The target was a heavy metal-associated domain-containing protein from Comamonadaceae.

Target sequence: MKSVILKVEGMSCNGCAERIRAGVVAQPGVQNANVSFDQGQARVLYDQQATDESRLVDAVEKLGFRVVSRTAL

Starting antibody Fv: VH: QVQLVQSGAEVKKPGSSVKVSCKASGGSFRDSIISWVRQAPGQGLEWMGGIFPGLDMANYAQKFQGRVTITADESTSTAYMELSSLRSEDTAVYYCARWVFTPRIKALLYWGRGTLVTVSS VL: DIQMTQSPSTLSASVGDRVTITCRASEGIINYLAWYQQKPGKAPKLLIYKATNLQSGVPSRFSGSRSGTEFTLTISSLQPDDFATYYCQQFLYNPYTFGGGTKVEIK

The predicted pose of the binder on its target:
């Protein structure tokens, strides 16, 4: 079990945060996700045997947002 | 050694809310995931959601989104599930269970005994 | 949501019979499947994790197998203590759906 914080640009409203959360939680092996519009961050708890940070980044960027950094926890 | 102790049975009226507690002992509360699973009389198991207390991260099944709130209190090692706008269909036994996340085991290993919630007018 | 189609819904068998219960996932879930046993009035008990691994304290007559999206729980020789309802659960994709259950009745 791993946790990562993705710094996300392009969130213009609270609806964007929910779209990101739903898209990330739909990924295989994602246990939980919390997306903060105010902080521009997505915190993701995931199973490293099922997915990885690059796939999570890809999921966010396919929704039309940009991931500018990531911090493993 | 790991135990989950749930609050007692409740009788509620339609439209009200219920909050069920789940006190954990043994193991690391903050590093586990506490899930909530319900079972209506004569029916199967239904996963409602869960929480990772260490990051205060809750997740819900779509069916319950907007009606369920799952919280945790690290100081008392207790998780809570609150279900609002109760209907007769919400009559069920509500279980808490601890997910074990090791390289070996990925399952609901430890279960509470369940809390019967009866919704009747 | 991943559908877990469990069959049969009810099964009657005699002590000593070989019992097979099946869950089929609507999408690939790798080995992210657990089997549980539940007796009336009791919480479920973990039997099998990661599709094939026997949980500690569970009798060796229980086994799990996987072929693609089809998962099987087998009881090699049914005992009186095995009269219960069995559930599968997938835990790769949220929400972590259960199968509908299989009630095993002793003839």
């Amino acid at each position: 079990m791993k946790s990562v914080i993705l710094k996300v640009e392009g969130m213009s409203c609270n609806g964007c945060a929910e779209r990101i959360r739903a898209g990330v939680v739909a990924q295989p092996g994602v246990q939980n996700a919390n997306v903060s519009f105010d902080q521009g961050q997505a915190r993701v708890l995931y199973d490293q045997q099922a997915t990885d940070e690059s796939r999570l980044v890809d999921a966010v960027e396919k929704l039309g947002f940009r991931v500018v950094s990531r911090t493993a926890l | 050694q790991v135990q989950l102790v749930q609050s007692g049975a409740e009788v509620k009226k339609p439209g009200s809310s219920v909050k069920v507690s789940c006190k954990a002992s043994g193991g690391s509360f903050r590093d586990s995931i506490i899930s909530w699973v319900r079972q209506a009389p004569g029916q199967g198991l239904e996963w409602m959601g869960g929480i990772f207390p260490g990051l205060d991260m809750a997740n819900y099944a779509q069916k319950f989104q907007g009606r369920v709130t799952i919280t945790a209190d690290e100081s008392t090692s207790t998780a809570y599930m609150e279900l609002s706008s109760l209907r007769s269909e919400d009559t069920a036994v509500y279980y808490c269970a601890r997910w074990v996340f090791t390289p070996r085991i990925k399952a609901l290993l430890y279960w509470g005994r369940g809390t019967l919630v009866t919704v009747s007018s | 949501d991943i559908q877990m189609t469990q069959s049969p819904s009810t099964l009657s068998a005699s002590v000593g019979d070989r019992v097979t219960i099946t869950c089929r996932a609507s999408e690939g879930i790798i080995n992210y499947l657990a089997w549980y046993q539940q007796k009336p009035g009791k919480a479920p008990k973990l039997l099998i994790y990661k599709a094939t691994n026997l949980q500690s304290g569970v009798p060796s007559r229980f086994s799990g197998s996987r072929s693609g999206t089809e998962f099987t729980l087998t009881i090699s020789s049914l005992q009186p203590d095995d009269f219960a309802t069995y559930y599968c659960q997938q835990f790769l994709y949220n929400p972590y759906t259960f199968g509908g259950g299989t009630k095993v009745e002793i003839k």

All structures were computer models, and the effects on binding were predicted from them rather than measured.

The first mutant was H:Gly50Asn/L:Leu92Gln (H: and L: mark the antibody's heavy and light chains, each numbered sequentially; target residues have no prefix). H:Gly50 in CDR-H2 grazed Asn32, while L:Leu92 in CDR-L3 rested on Pro28 and made a backbone hydrogen bond with Gly29. The pair yielded a far looser predicted binder, with no reliable placement on the target. Crowding at the glycine site or a polar group against the proline could have been responsible.

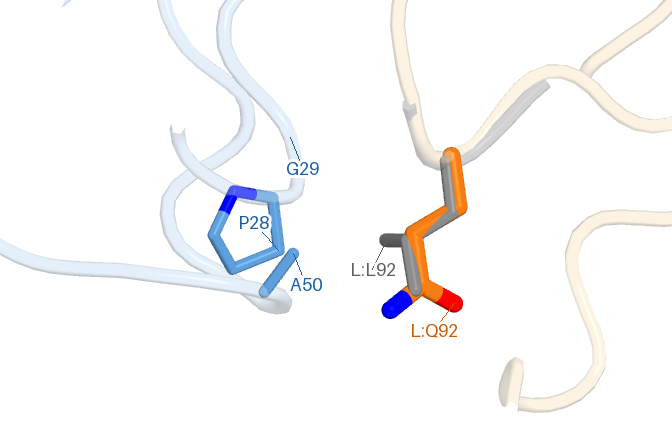
L:Leu92Gln overlaid on the earlier pose near Pro28, Gly29 and Ala50, with the old side chain gray, the new one orange and target residues blue. These views use one predicted model apiece and draw its polar contacts as dashes; the description keeps to bonds found in a majority of the models.

In L:Ile30Tyr/L:Asn94Gln, the CDR-L1 isoleucine had no lasting target contact, and the CDR-L3 asparagine touched Val25 and hydrogen-bonded to the Val30 backbone. Together the mutations appeared to disfavor predicted binding. The tyrosine found no partner, while the glutamine kept both contacts and also bonded to the Gln31 backbone, so the contacts did not explain the decline.

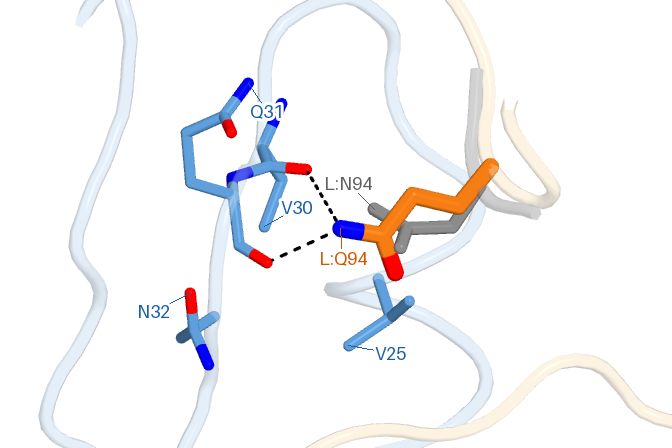
L:Asn94Gln with Val25, Val30, Gln31 and Asn32.

H:Trp99Leu replaced a CDR-H3 tryptophan lying against Gln31. The computed call was favorable, and this became the working design. Leucine only brushed Gln31, which suggested that the site suited a less bulky hydrophobic group than the indole ring.

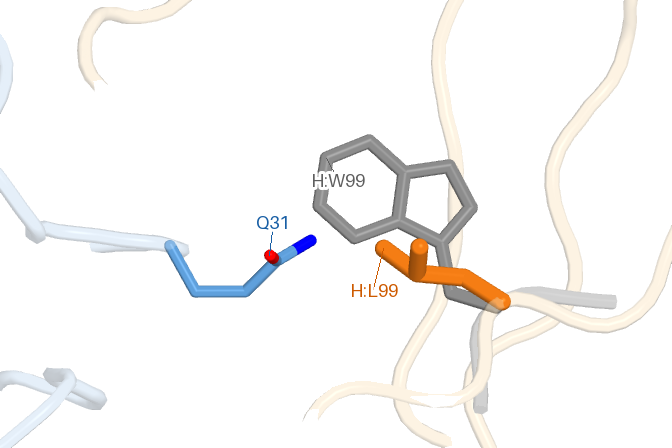
H:Trp99Leu beside Gln31.

H:Leu99Val shortened that same residue, with its light touch on Gln31. Predicted binding strength seemed lower than for the working design, so leucine stayed. Valine made no lasting contact; being shorter and branched near the backbone, it probably filled the space less well.

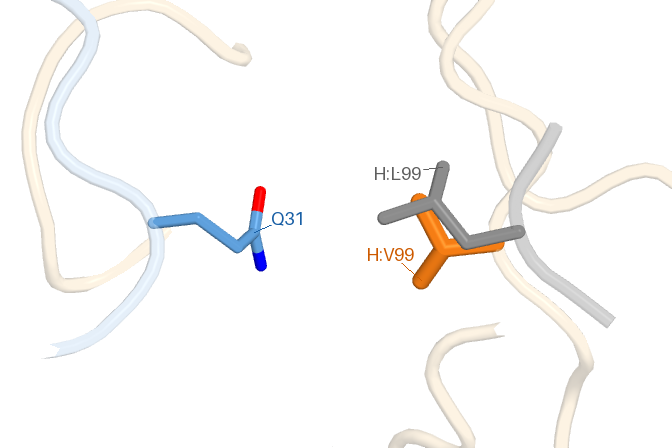
H:Leu99Val beside Gln31.

L:Tyr32Leu/L:Asn94Leu changed a CDR-L1 tyrosine that packed against and hydrogen-bonded to Asp47, along with the asparagine that touched Val25 and bonded to the Val30 and Gln31 backbone. This gave a looser predicted binder than the working design. L:Leu32 hardly reached Asp47 and L:Leu94 lay only against Gln31, although H:Ile33 and H:Phe52 gained contact with Met1. Losing the tyrosine's ring and hydroxyl plausibly contributed, but neither mutation was tested alone.

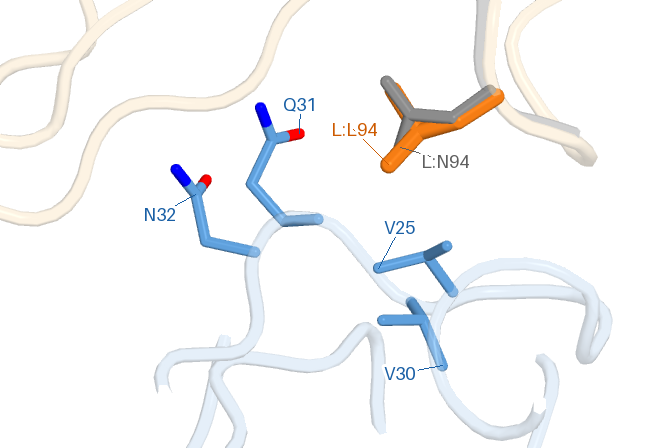
L:Asn94Leu with Val25, Val30, Gln31 and Asn32.

H:Leu99Ile/L:Leu92Phe altered the leucines beside Gln31 and on Pro28 and Gly29, respectively. The combination appeared to disfavor modelled binding strongly. Isoleucine, like valine, lost Gln31. Phenylalanine kept the old contacts and added Ala50, and H:Asn59 switched from packing against Asn32 to hydrogen-bonding with it. Branching near the backbone or an oversized ring may have hurt, but the contacts hardly accounted for so large a drop.

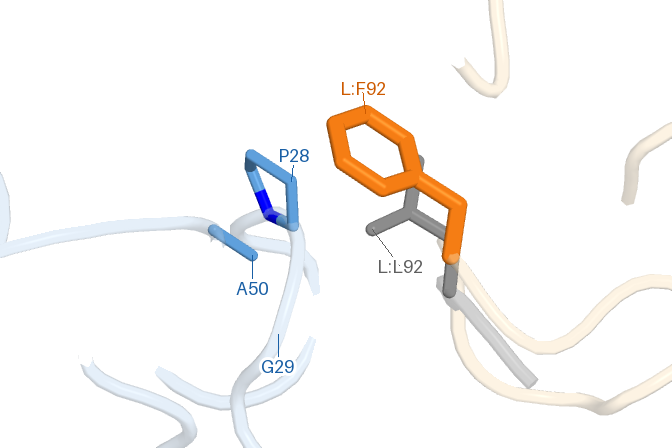
L:Leu92Phe with Pro28, Gly29 and Ala50.

L:Leu92Gln/L:Tyr93Phe changed neighbors in CDR-L3, the leucine on Pro28 and Gly29 and the tyrosine on Gln27 and Pro28. The predicted call was strongly unfavorable, and no dependable complex emerged. Both mutants containing L:Leu92Gln had behaved this way, hinting that Pro28 needed a nonpolar partner, though the missing tyrosine hydroxyl could also have mattered.

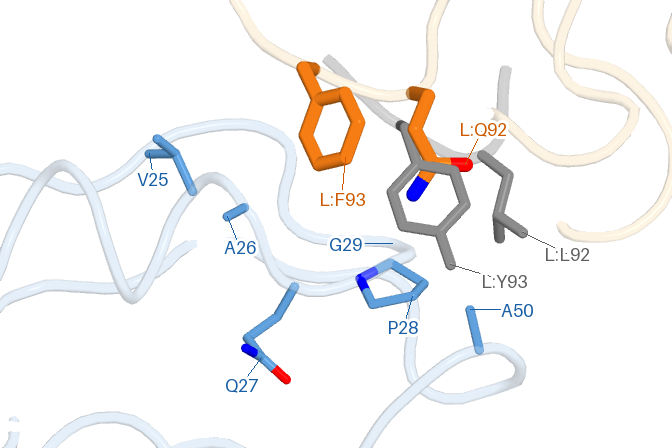
L:Leu92Gln/L:Tyr93Phe with Val25 through Gly29 and Ala50.

L:Ile30Arg replaced the CDR-L1 isoleucine that had no regular partner on the target. Computed binding strength seemed higher than for the working design, and the mutation was carried forward. Arginine lay against Ala50 and hydrogen-bonded to its backbone. Its long, flexible side chain probably brought a donor to a loop that neither isoleucine nor tyrosine had engaged.

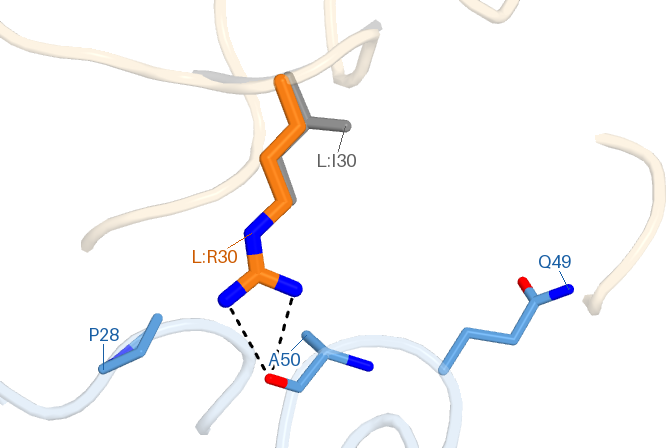
L:Ile30Arg with Pro28, Gln49 and Ala50.

In H:Phe101Ile/L:Asn94Thr, the CDR-H3 phenylalanine had covered Met1 and Asp47, and the asparagine had touched Val25 and bonded to the Val30 backbone. The pair yielded a tighter predicted binder, the new working design. Isoleucine kept both contacts, while threonine traded the asparagine's for packing against Gln31. L:Tyr93 gained Ala26, and H:Met57 lost a backbone hydrogen bond to Asn32. Smaller side chains may have let the loops settle closer, though neither could be credited separately.

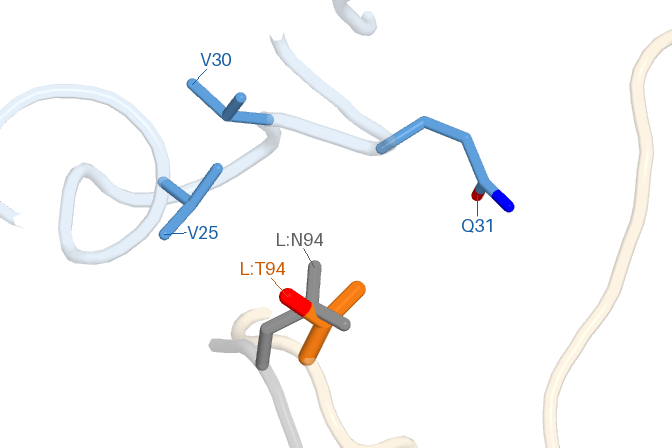
L:Asn94Thr with Val25, Val30 and Gln31.

H:Asn59Leu removed a CDR-H2 amide that hydrogen-bonded to the Gln31 backbone. Taken on its own, it appeared to disfavor predicted binding sharply. Leucine leaned on Asn32 instead, and H:Leu55 lost Arg43. Although similar in size to asparagine, leucine cannot hydrogen-bond through its side chain, and it likely left the target's strand backbone unsatisfied.

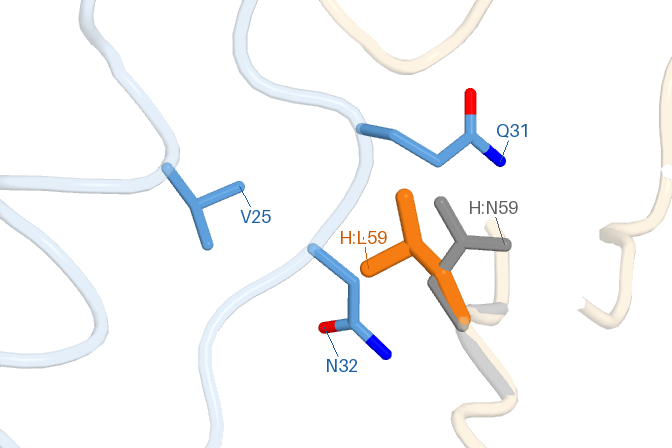
H:Asn59Leu with Val25, Gln31 and Asn32.

L:Tyr93Asn/L:Tyr96Leu replaced two CDR-L3 tyrosines, the first spread over Ala26, Gln27 and Pro28, the second packed against and hydrogen-bonded to Gln31. The computed call was heavily unfavorable, and the antibody could not be placed with confidence. Giving up both rings presumably removed too much contact surface.

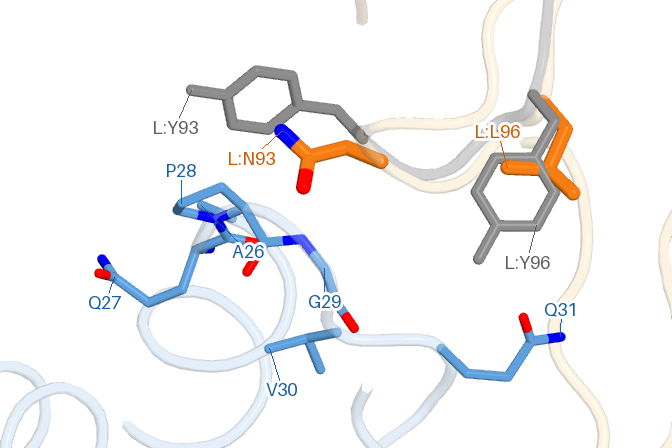
L:Tyr93Asn/L:Tyr96Leu overlaid on the earlier pose, with Ala26 through Gln31.

H:Leu55Tyr/L:Leu92Asn changed the CDR-H2 leucine against Arg43 and the leucine on Pro28 and Gly29. Predicted binding strength seemed far below that of the working design, with no trustworthy pose to inspect. An amide facing Pro28 was again a suspect, but so was the bulkier tyrosine beside Arg43.

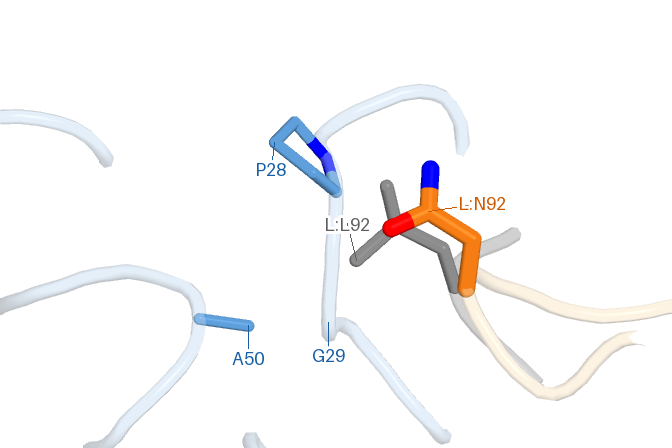
L:Leu92Asn overlaid on the earlier pose, with Pro28, Gly29 and Ala50.

In H:Ile33Ala/H:Ile101Phe, the CDR-H1 isoleucine had touched Met1 and Gln31, and the CDR-H3 one Met1 and Asp47. The result was a looser predicted binder than the working design. Alanine lost both partners, while the restored phenylalanine kept its two. Elsewhere, H:Phe52 reached Gln31, H:Leu55 reached Leu45, and L:Tyr32 packed against Asp47 but lost its bond to the Ala50 backbone. A gap left by alanine was a plausible cause, as was the returning ring.

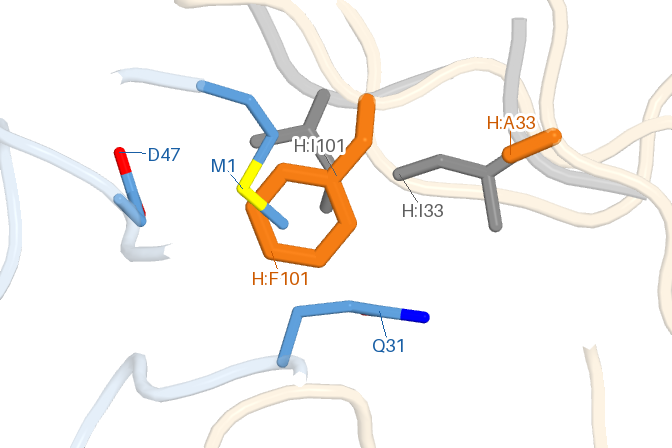
H:Ile33Ala/H:Ile101Phe with Met1, Gln31 and Asp47.

L:Tyr93Gly removed the side chain covering Ala26, Gln27 and Pro28. By itself, it appeared to disfavor modelled binding severely, leaving no convincing bound arrangement. The ring probably anchored CDR-L3 where the target's helix runs into a loop, and glycine may also have made the CDR too flexible.

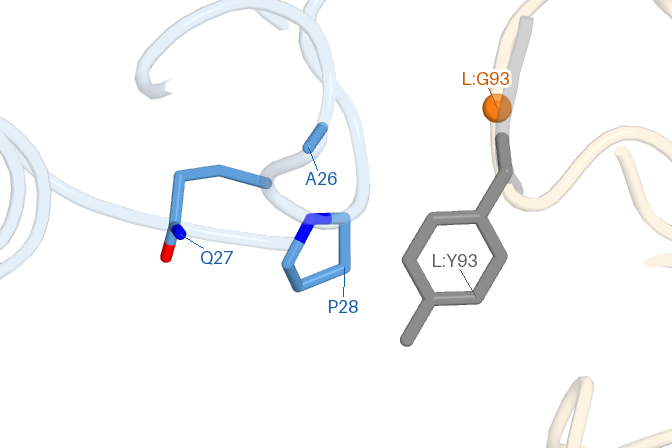
L:Tyr93Gly overlaid on the earlier pose, with Ala26, Gln27 and Pro28.

H:Lys106Asn/L:Arg30Phe replaced the CDR-H3 lysine that formed a salt bridge with Asp47 and the arginine bonded to the Ala50 backbone. The predicted call was strongly unfavorable, and the pose was uncertain. Asparagine has no charge and phenylalanine no side-chain donor, so both holds on this target loop were probably lost at once.

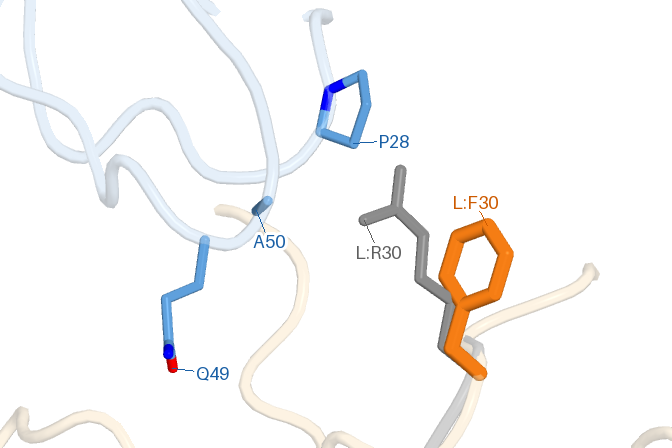
L:Arg30Phe overlaid on the earlier pose, with Pro28, Gln49 and Ala50.

In L:Tyr32Lys/L:Tyr96Phe, the first tyrosine had rested on Ala50 and hydrogen-bonded to its backbone and to Asp47, while the second had packed against and bonded to Gln31. Computed binding strength seemed much lower than for the working design. Lysine formed a salt bridge with Asp47 and a hydrogen bond to Gln49 but left Ala50, and phenylalanine kept only the packing on Gln31. CDR-H2 rearranged its backbone bonds to Asn32, H:Ile33 gained Leu45, and contacts with Arg43 and Ala26 disappeared. The new charge pair apparently could not offset what the tyrosines had supplied.

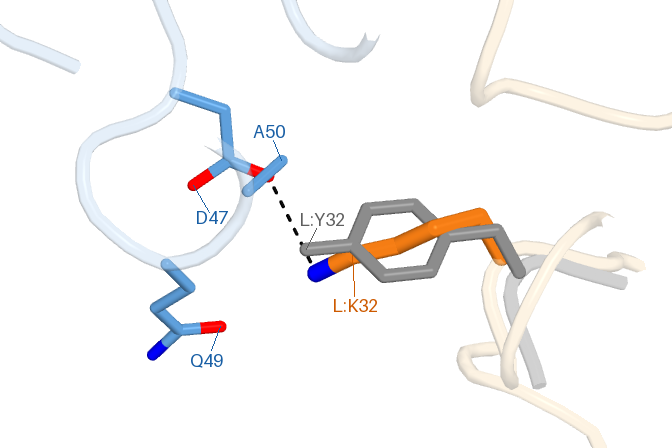
L:Tyr32Lys with Asp47, Gln49 and Ala50.

H:Ile101Val/H:Ile105Arg changed two CDR-H3 isoleucines, one against Met1 and Asp47, the other without a lasting contact. The pair yielded a tighter predicted binder and became the working design. Valine kept only Met1, and arginine found no steady partner. The contacts did not explain the gain, which could have come from either mutation.

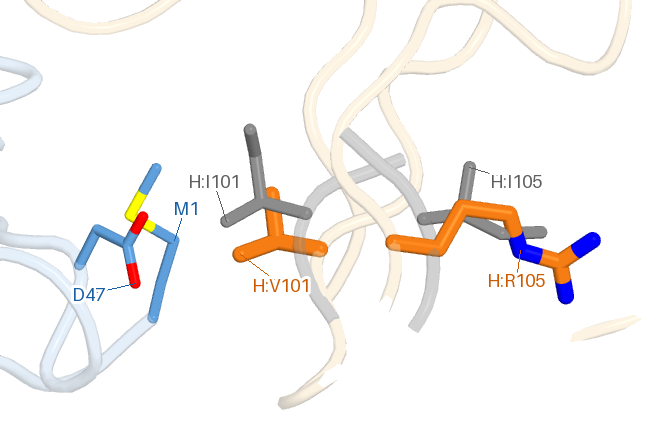
H:Ile101Val/H:Ile105Arg with Met1 and Asp47.

That mutant was the best overall, with a confidently modelled interface and far better predicted binding than the start. It carried H:Trp99Leu/H:Phe101Val/H:Ile105Arg/L:Ile30Arg/L:Asn94Thr.

Final design: VH: QVQLVQSGAEVKKPGSSVKVSCKASGGSFRDSIISWVRQAPGQGLEWMGGIFPGLDMANYAQKFQGRVTITADESTSTAYMELSSLRSEDTAVYYCARLVVTPRRKALLYWGRGTLVTVSS VL: DIQMTQSPSTLSASVGDRVTITCRASEGIRNYLAWYQQKPGKAPKLLIYKATNLQSGVPSRFSGSRSGTEFTLTISSLQPDDFATYYCQQFLYTPYTFGGGTKVEIK

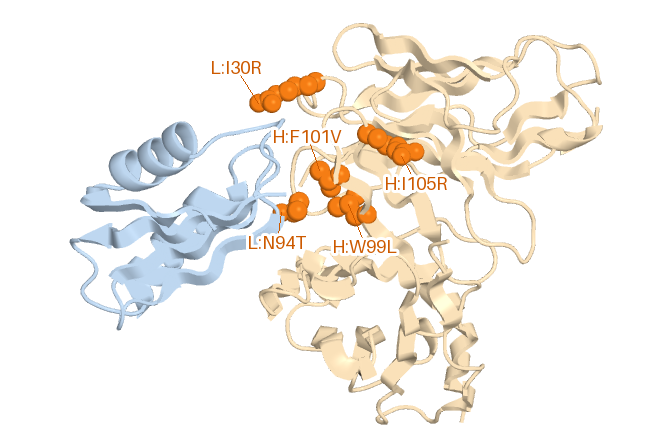
The whole final complex, target pale blue and binder pale orange, with side chains that differ from the start shown as orange spheres.

So what did this target want? Over Ala26 to Gly29, the predictions favored the ring of L:Tyr93 beside the nonpolar L:Leu92. Around Gln31, they favored the hydrogen-bonding H:Asn59 and L:Tyr96, the compact L:Thr94, and the aliphatic H:Ile33 and H:Leu99. At the Asp47 to Ala50 loop, they favored a positive charge at H:Lys106 and donors to the target backbone at L:Arg30 and L:Tyr32. The small hydrophobic H:Val101 met Met1, while H:Phe52, H:Leu55 and H:Met57 covered the strands around Leu45 and Arg43.

Single mutations supported the choices at H:99, H:59, L:30 and L:93; the rest relied on paired mutations or modelled contacts. The predictions argued against stripping the tyrosines, replacing H:Asn59 with a nonpolar residue, putting an amide or a ring at L:92, and using a bulky or beta-branched side chain at H:99. They also gave no assurance that an extra hydrogen bond or salt bridge would make a better design.